Interviewer: The target is a cyclin N-terminal domain-containing protein from Araneidae.

Target sequence: MEETYADNVPIETNSDHYGFVSANITMGETYADEVPNEINHDHYRFAYDIVEKVLEIRGELNPNVPRNLPEPSNYLFTEEHASIVKSLLEKDTTYLLLMIHKLANGVYDSENYLTCRDFFVRKWKKRAYTEKSFISACASIAYVAAHFTQVNYQCGALDDVVVLIACWIGDILKRGTIDHSCW

Starting minibinder: LADLPGLSPKSQEEYRKVLEMFQDFVKRVLSESDDDEDVSFLSENELMDMFIDWYEENYHDDFDDFD

Computed backbone of the complex, before any changes:
Amino acid sequence: MEETYADNVPIETNSDHYGFVSANITMGETYADEVPNEINHDHYRFAYDIVEKVLEIRGELNPNVPRNLPEPSNYLFTEEHASIVKSLLEKDTTYLLLMIHKLANGVYDSENYLTCRDFFVRKWKKRAYTEKSFISACASIAYVAAHFTQVNYQCGALDDVVVLIACWIGDILKRGTIDHSCW
Amino acid sequence: LADLPGLSPKSQEEYRKVLEMFQDFVKRVLSESDDDEDVSFLSENELMDMFIDWYEENYHDDFDDFD
Repeated sequence: MEETYADNVPIETNSDHYGFVSANITMGETYADEVPNEINHDHYRFAYDIVEKVLEIRGELNPNVPRNLPEPSNYLFTEEHASIVKSLLEKDTTYLLLMIHKLANGVYDSENYLTCRDFFVRKWKKRAYTEKSFISACASIAYVAAHFTQVNYQCGALDDVVVLIACWIGDILKRGTIDHSCW
Repeated sequence: LADLPGLSPKSQEEYRKVLEMFQDFVKRVLSESDDDEDVSFLSENELMDMFIDWYEENYHDDFDDFD
């Protein structure tokens, strides 16, 4: 008779003070358990896949994290989406790093992450919506979150950006029902 | 050079290259100024804003994702 208690205290802080430099970011298995019920799971999975792709491109994805997310039914992250993510990062990493450097001002905490995130969200929202521009925007803010997390794992940036993108998909779909040109 | 020890080797190299581009820009601004003392009053943040503006004018024309 096994006591099936979950060791739900994640003790990753005991063993990860430098695994992150060597590309070992653990994306949020416990974070999935905290997702509010109003967030569509297919949107969450799509957001997770974008962030995971950005980490992979940065060479920072932890290969030991199993994918515990349910299979999506309606909103798949495709190779075409991955190509858009790659293309954006190839073109825009210099600009992303410049703005991160300026806005973080040497302090990579939650507040400065949010400042960077909101700057890029605002810049991308000035554009007319296309699927390409949306995926590019998501890649940009996922890159910001990845960069901050590598410097300060405790800032919570990766968990935030997955939820933000998932909510953003939901908002776009609501607006698309009413007005397709809106973000 | 800012050194961010948490970054992967690939990310650290990209960050260093960007900061080297900034340093080269600052050097060019100083050498092209008619009055070096005017430029000497600019903070690093002001020089970074100038560099970002220059970068947007010279490289974002090819990308055109913001307008």

Designer: Every structure and outcome here is a model's prediction, with no binding measured.

Interviewer: What does P5S/V18A do to the binder?

Designer: P5 has no lasting contact, while V18 rests against target T94, L97 and L98. The pair is predicted to be harmful. A18 loses L97, the binder shifts, and its L4 leaves target Y108 and V151. Either mutation could be responsible.

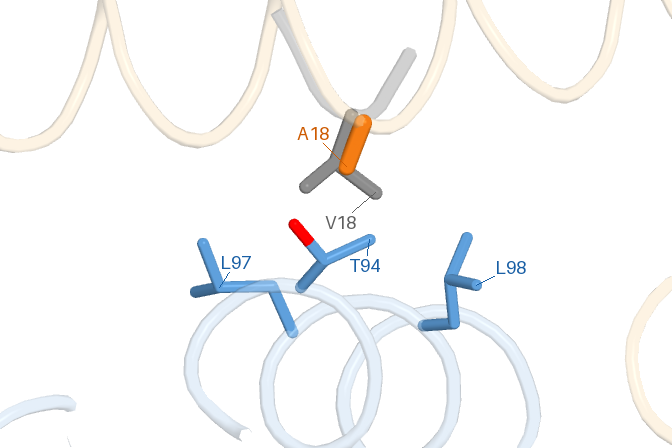
V18A beside target T94, L97 and L98, with the old side chain gray, the new one orange and target residues blue. Only one of the repeated predictions is pictured each time, with dashes for its possible hydrogen bonds; the discussion ignores those that don't recur across predictions.

Interviewer: And D65G, where the aspartate grazes target R127?

Designer: It is predicted to be harmless, but isn't kept. Glycine makes no contact, suggesting that the original touch matters little.

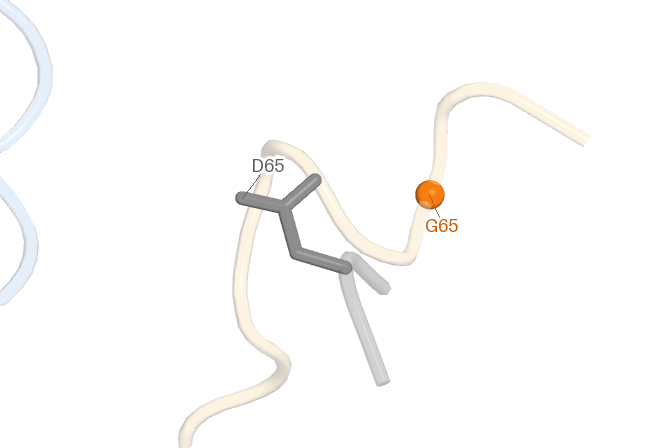
D65G, with the old binder overlaid on the new pose and no target residue near enough to draw.

Interviewer: How about P9G/L19Q, in the first helix?

Designer: P9 has no target partner, and L19 leans on target H101. The variant underperforms in silico. Both Q19 and binder Y15 lose H101, so leucine may support that patch, though glycine could also loosen the helix.

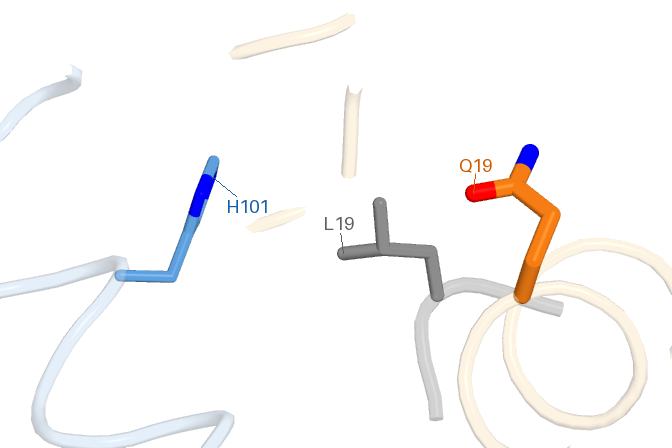
L19Q beside target H101.

Interviewer: What about L4M/D65T?

Designer: L4 meets target Y108 and V151, and D65 brushes target R127. The variant ties in silico, so the parent sequence stays. Methionine, also hydrophobic, keeps both of leucine's partners, while T65 has none.

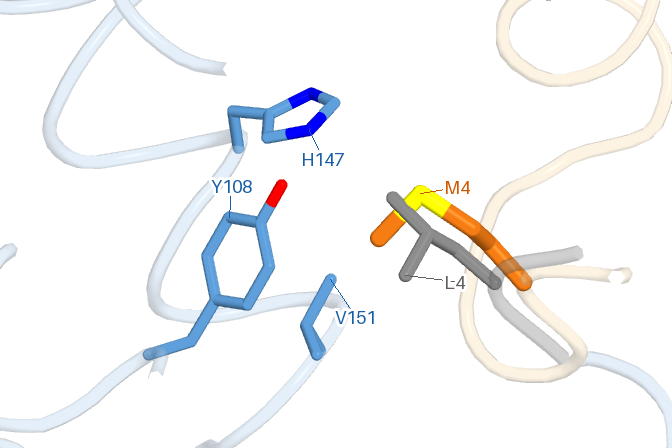
L4M among target Y108, H147 and V151.

Interviewer: And K10M/L19V?

Designer: K10 hydrogen-bonds to the backbone of target I57, and L19 touches target H101. This variant is far less likely to bind, by the model, which cannot place it reliably. Losing lysine's donor group or putting a beta-branched valine in the helix might explain that.

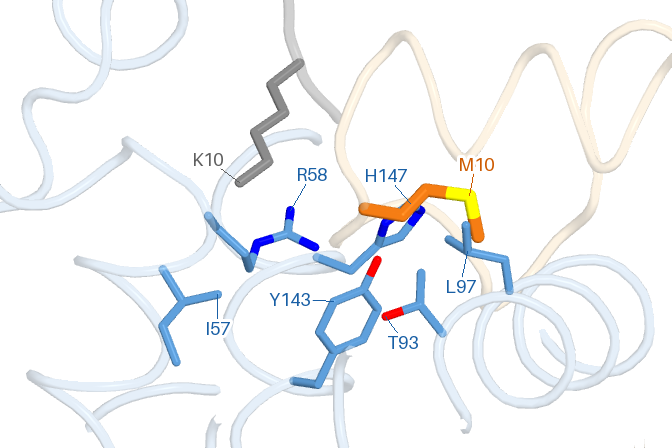
K10M overlaid on the earlier pose, near target I57, R58 and H147.

Interviewer: What happens with E14D/W54Y?

Designer: E14 skims target T93, L97 and Y143, while W54 has no stable contact. The variant outperforms in silico and becomes the parent sequence. D14 settles against T93, and binder K10 trades its hydrogen bond for packing against target I57 and R58. The shorter acid may fit better, but Y54, though without a partner, could contribute.

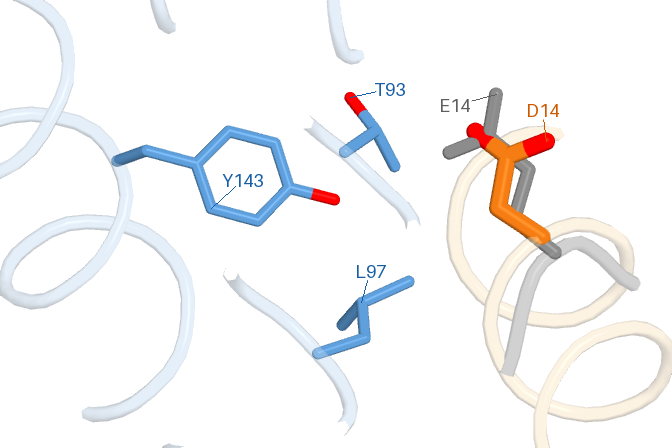
E14D near target T93, L97 and Y143.

Interviewer: And S11D/V18L?

Designer: S11 hydrogen-bonds to target E60 and the R58 backbone, and V18 sits against target T94, L97 and L98. The pair is predicted to be very harmful, leaving no trustworthy placement. Aspartate may repel E60 and cannot replace serine as a donor, while leucine may crowd its site.

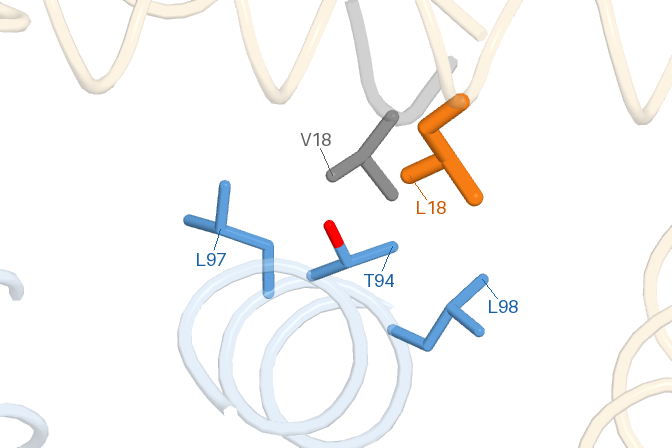
V18L beside target T94, L97 and L98.

Interviewer: What about H60D, at a loop position currently without a target partner?

Designer: It underperforms in silico. The aspartate finds no partner either, so the contacts don't explain why.

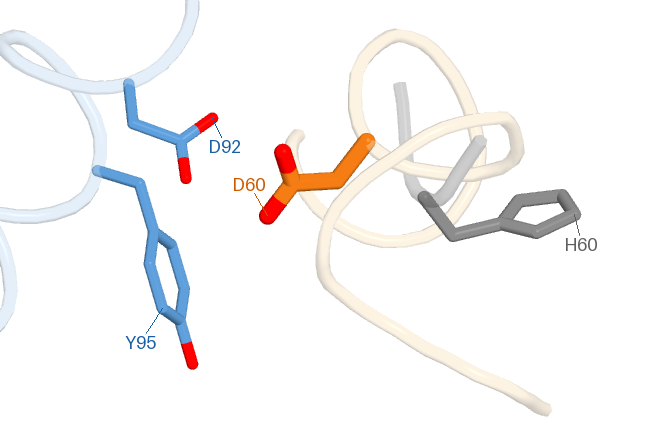
H60D near target D92 and Y95.

Interviewer: And V18A/D64K?

Designer: V18 touches target T94, L97 and L98, and D64 just reaches target R127. The pair is predicted to be harmless and isn't carried forward. A18 keeps all three partners and K64 has none, so alanine seems sufficient here.

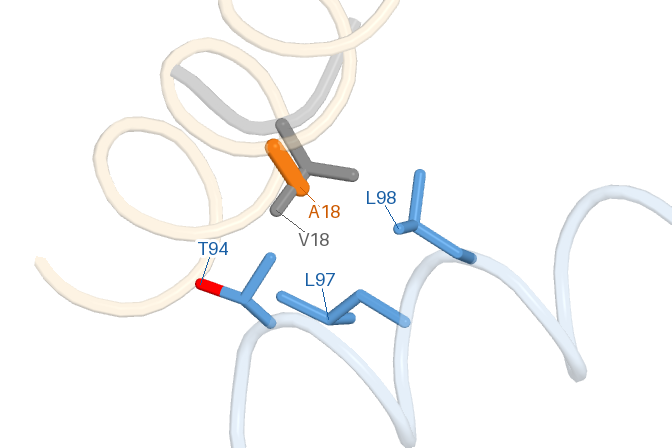
V18A with target T94, L97 and L98.

Interviewer: What does D61T do, given that D61 makes no lasting contact?

Designer: It is predicted to be helpful and joins the parent sequence. T61 lies against target Y95, while binder D62 gains contact with target L88 and a salt bridge to target K91. Removing a charge from this acidic loop may let it settle near target D92.

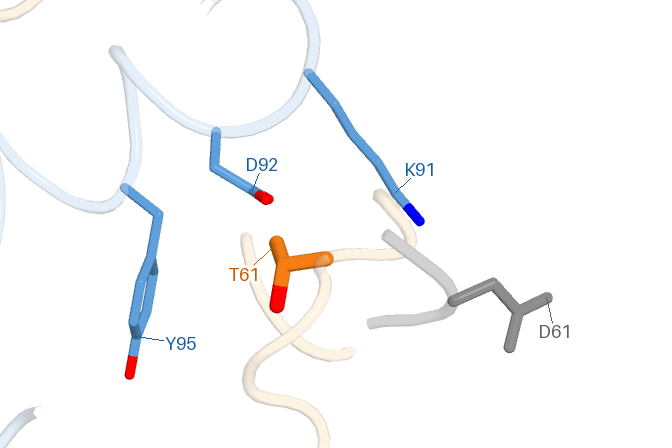
D61T near target K91, D92 and Y95, with the old binder overlaid on the new pose.

Interviewer: How does S8P/D49I fare?

Designer: S8 hydrogen-bonds to target R58 and E60, and D49 forms a salt bridge with target K102. The variant underperforms badly in silico, and its position is uncertain. Proline lacks serine's hydroxyl and backbone NH, and isoleucine cannot pair with lysine, so either loss could matter.

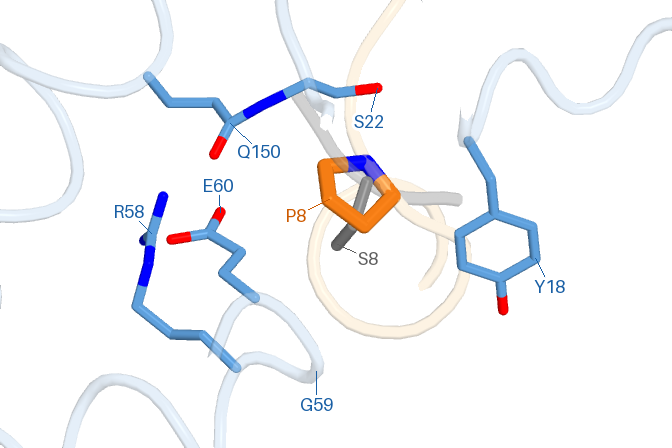
S8P near target R58, G59, E60 and Q150.

Interviewer: And I52R/D65Y?

Designer: I52 contacts target M99 and K102, and D65 now forms salt bridges with target K123 and K126. By the model, the variant is less likely to bind. R52 reaches target L98 and M99 but brings positive charge near K102, while Y65 only grazes target R127. Repulsion and lost salt bridges are both plausible causes.

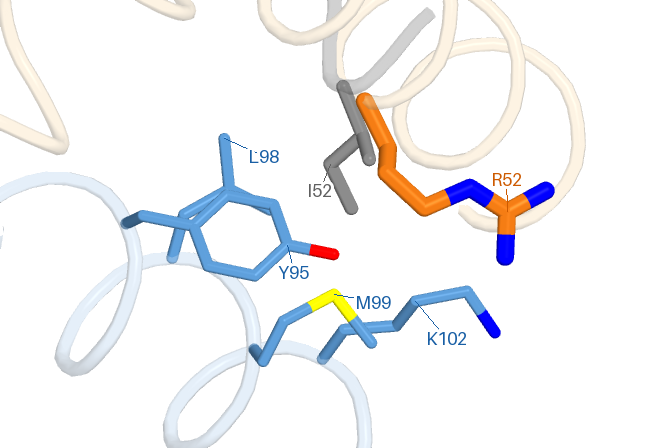
I52R among target Y95, L98, M99 and K102.

Interviewer: What about M21T, where methionine touches target T94?

Designer: It is predicted to be harmful. Threonine loses that contact, and binder D65 loses its bridge to target K123. Shorter reach or a poorer fit in the helix may be the cause.

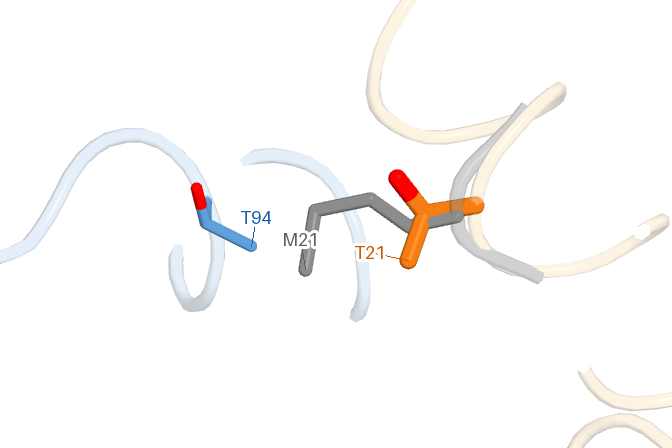
M21T beside target T94.

Interviewer: And V18A/H60D?

Designer: V18 still meets target T94, L97 and L98, and H60 now brushes target K91. This variant is more likely to bind, by the model, and becomes the parent sequence. A18 keeps its partners, D60 forms a salt bridge with K91, and binder Y15 and I52 gain contacts with target L97 and L98, respectively, although binder M21 leaves T94. Since H60D underperforms in the earlier parent sequence, D61T may have positioned the loop for it, but A18's share cannot be separated.

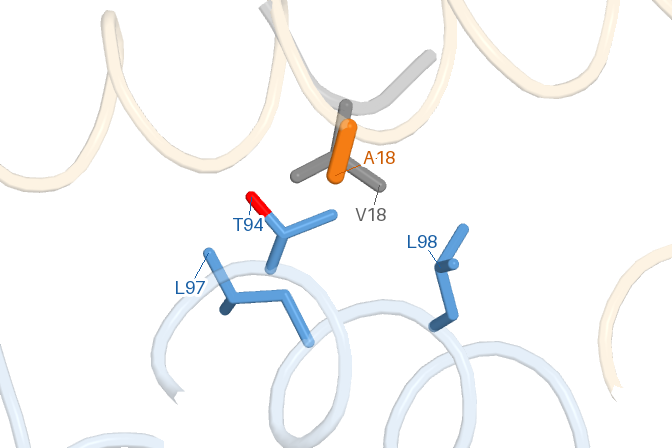
V18A against target T94, L97 and L98.

Interviewer: What happens with F51M/D60N?

Designer: F51 rests on target L98, and D60 pairs with target K91. The variant underperforms in silico. M51 retains L98, while N60 replaces the salt bridge with a hydrogen bond. The missing charge or aromatic ring could account for it.

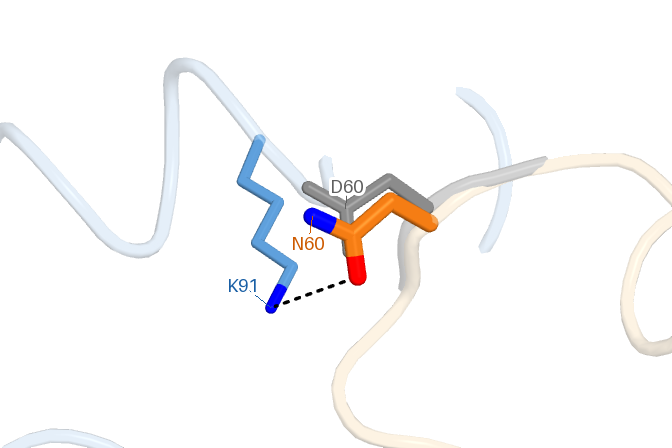
D60N beside target K91.

Interviewer: And L7F/D64K?

Designer: L7 touches target H147, while D64 has no partner. The variant is about as likely to bind, by the model, and isn't kept. K64 stays free, and F7 adds target Q150 and V151, but binder S8 loses a hydrogen bond to target E60, perhaps offsetting the gain.

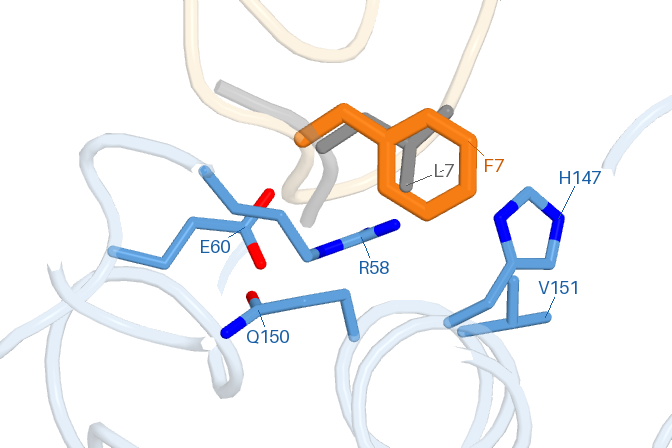
L7F among target R58, E60, H147, Q150 and V151.

Interviewer: What about D49S, at the salt bridge with target K102?

Designer: It is predicted to be harmless, and the parent sequence stands. Serine hydrogen-bonds to K102, suggesting that a polar partner suffices.

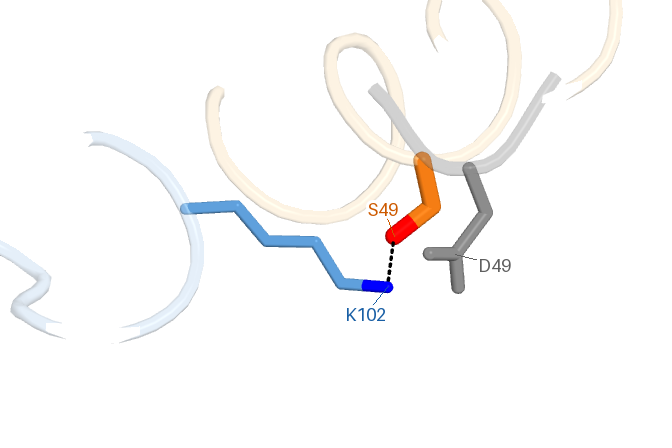
D49S beside target K102.

Interviewer: Which design comes out best overall?

Designer: The one carrying E14D/V18A/W54Y/H60D/D61T. By the model, it is far more likely to bind than the starting design, and its interface is confidently predicted.

Final sequence: LADLPGLSPKSQEDYRKALEMFQDFVKRVLSESDDDEDVSFLSENELMDMFIDYYEENYDTDFDDFD

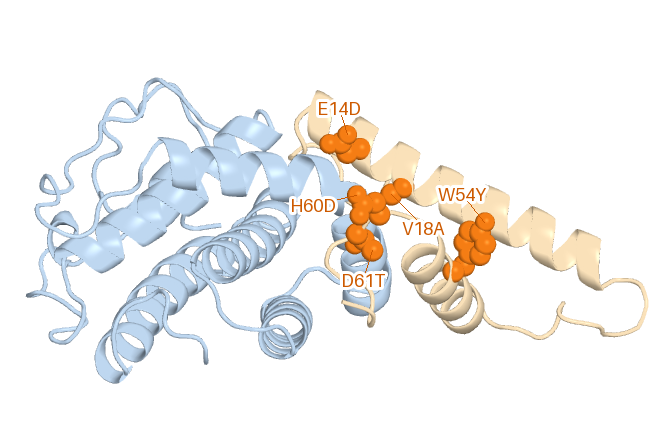
The final complex, with the target pale blue, the binder pale orange and side chains that differ from the start as orange spheres.

Interviewer: So what does this target want from a binder?

Designer: The predictions favor a hydrophobic center against the target helix from T94 to H101, supplied by binder Y15, A18, L19, M48, F51, I52 and Y55. Position 18 suits a small side chain, and methionine is preferred to threonine at 21.

At one edge, they favor small hydrogen-bond donors, binder S8 and S11, facing target R58 and E60. Elsewhere, acids meet target lysines: binder D60 and D62 pair with K91, and binder E56 and D65 with K123. That loop also favors a neutral threonine at 61, with binder F63 lying against target F120 and W124. Binder position 49 accepts aspartate or serine.

The predictions argue against an acid at 11, proline at 8, extra bulk at 18, positive charge at 52 and replacing L19, though each of those warnings comes from paired mutations. Extra contacts alone don't ensure a predicted gain, and a mutation's effect can depend on its neighbors.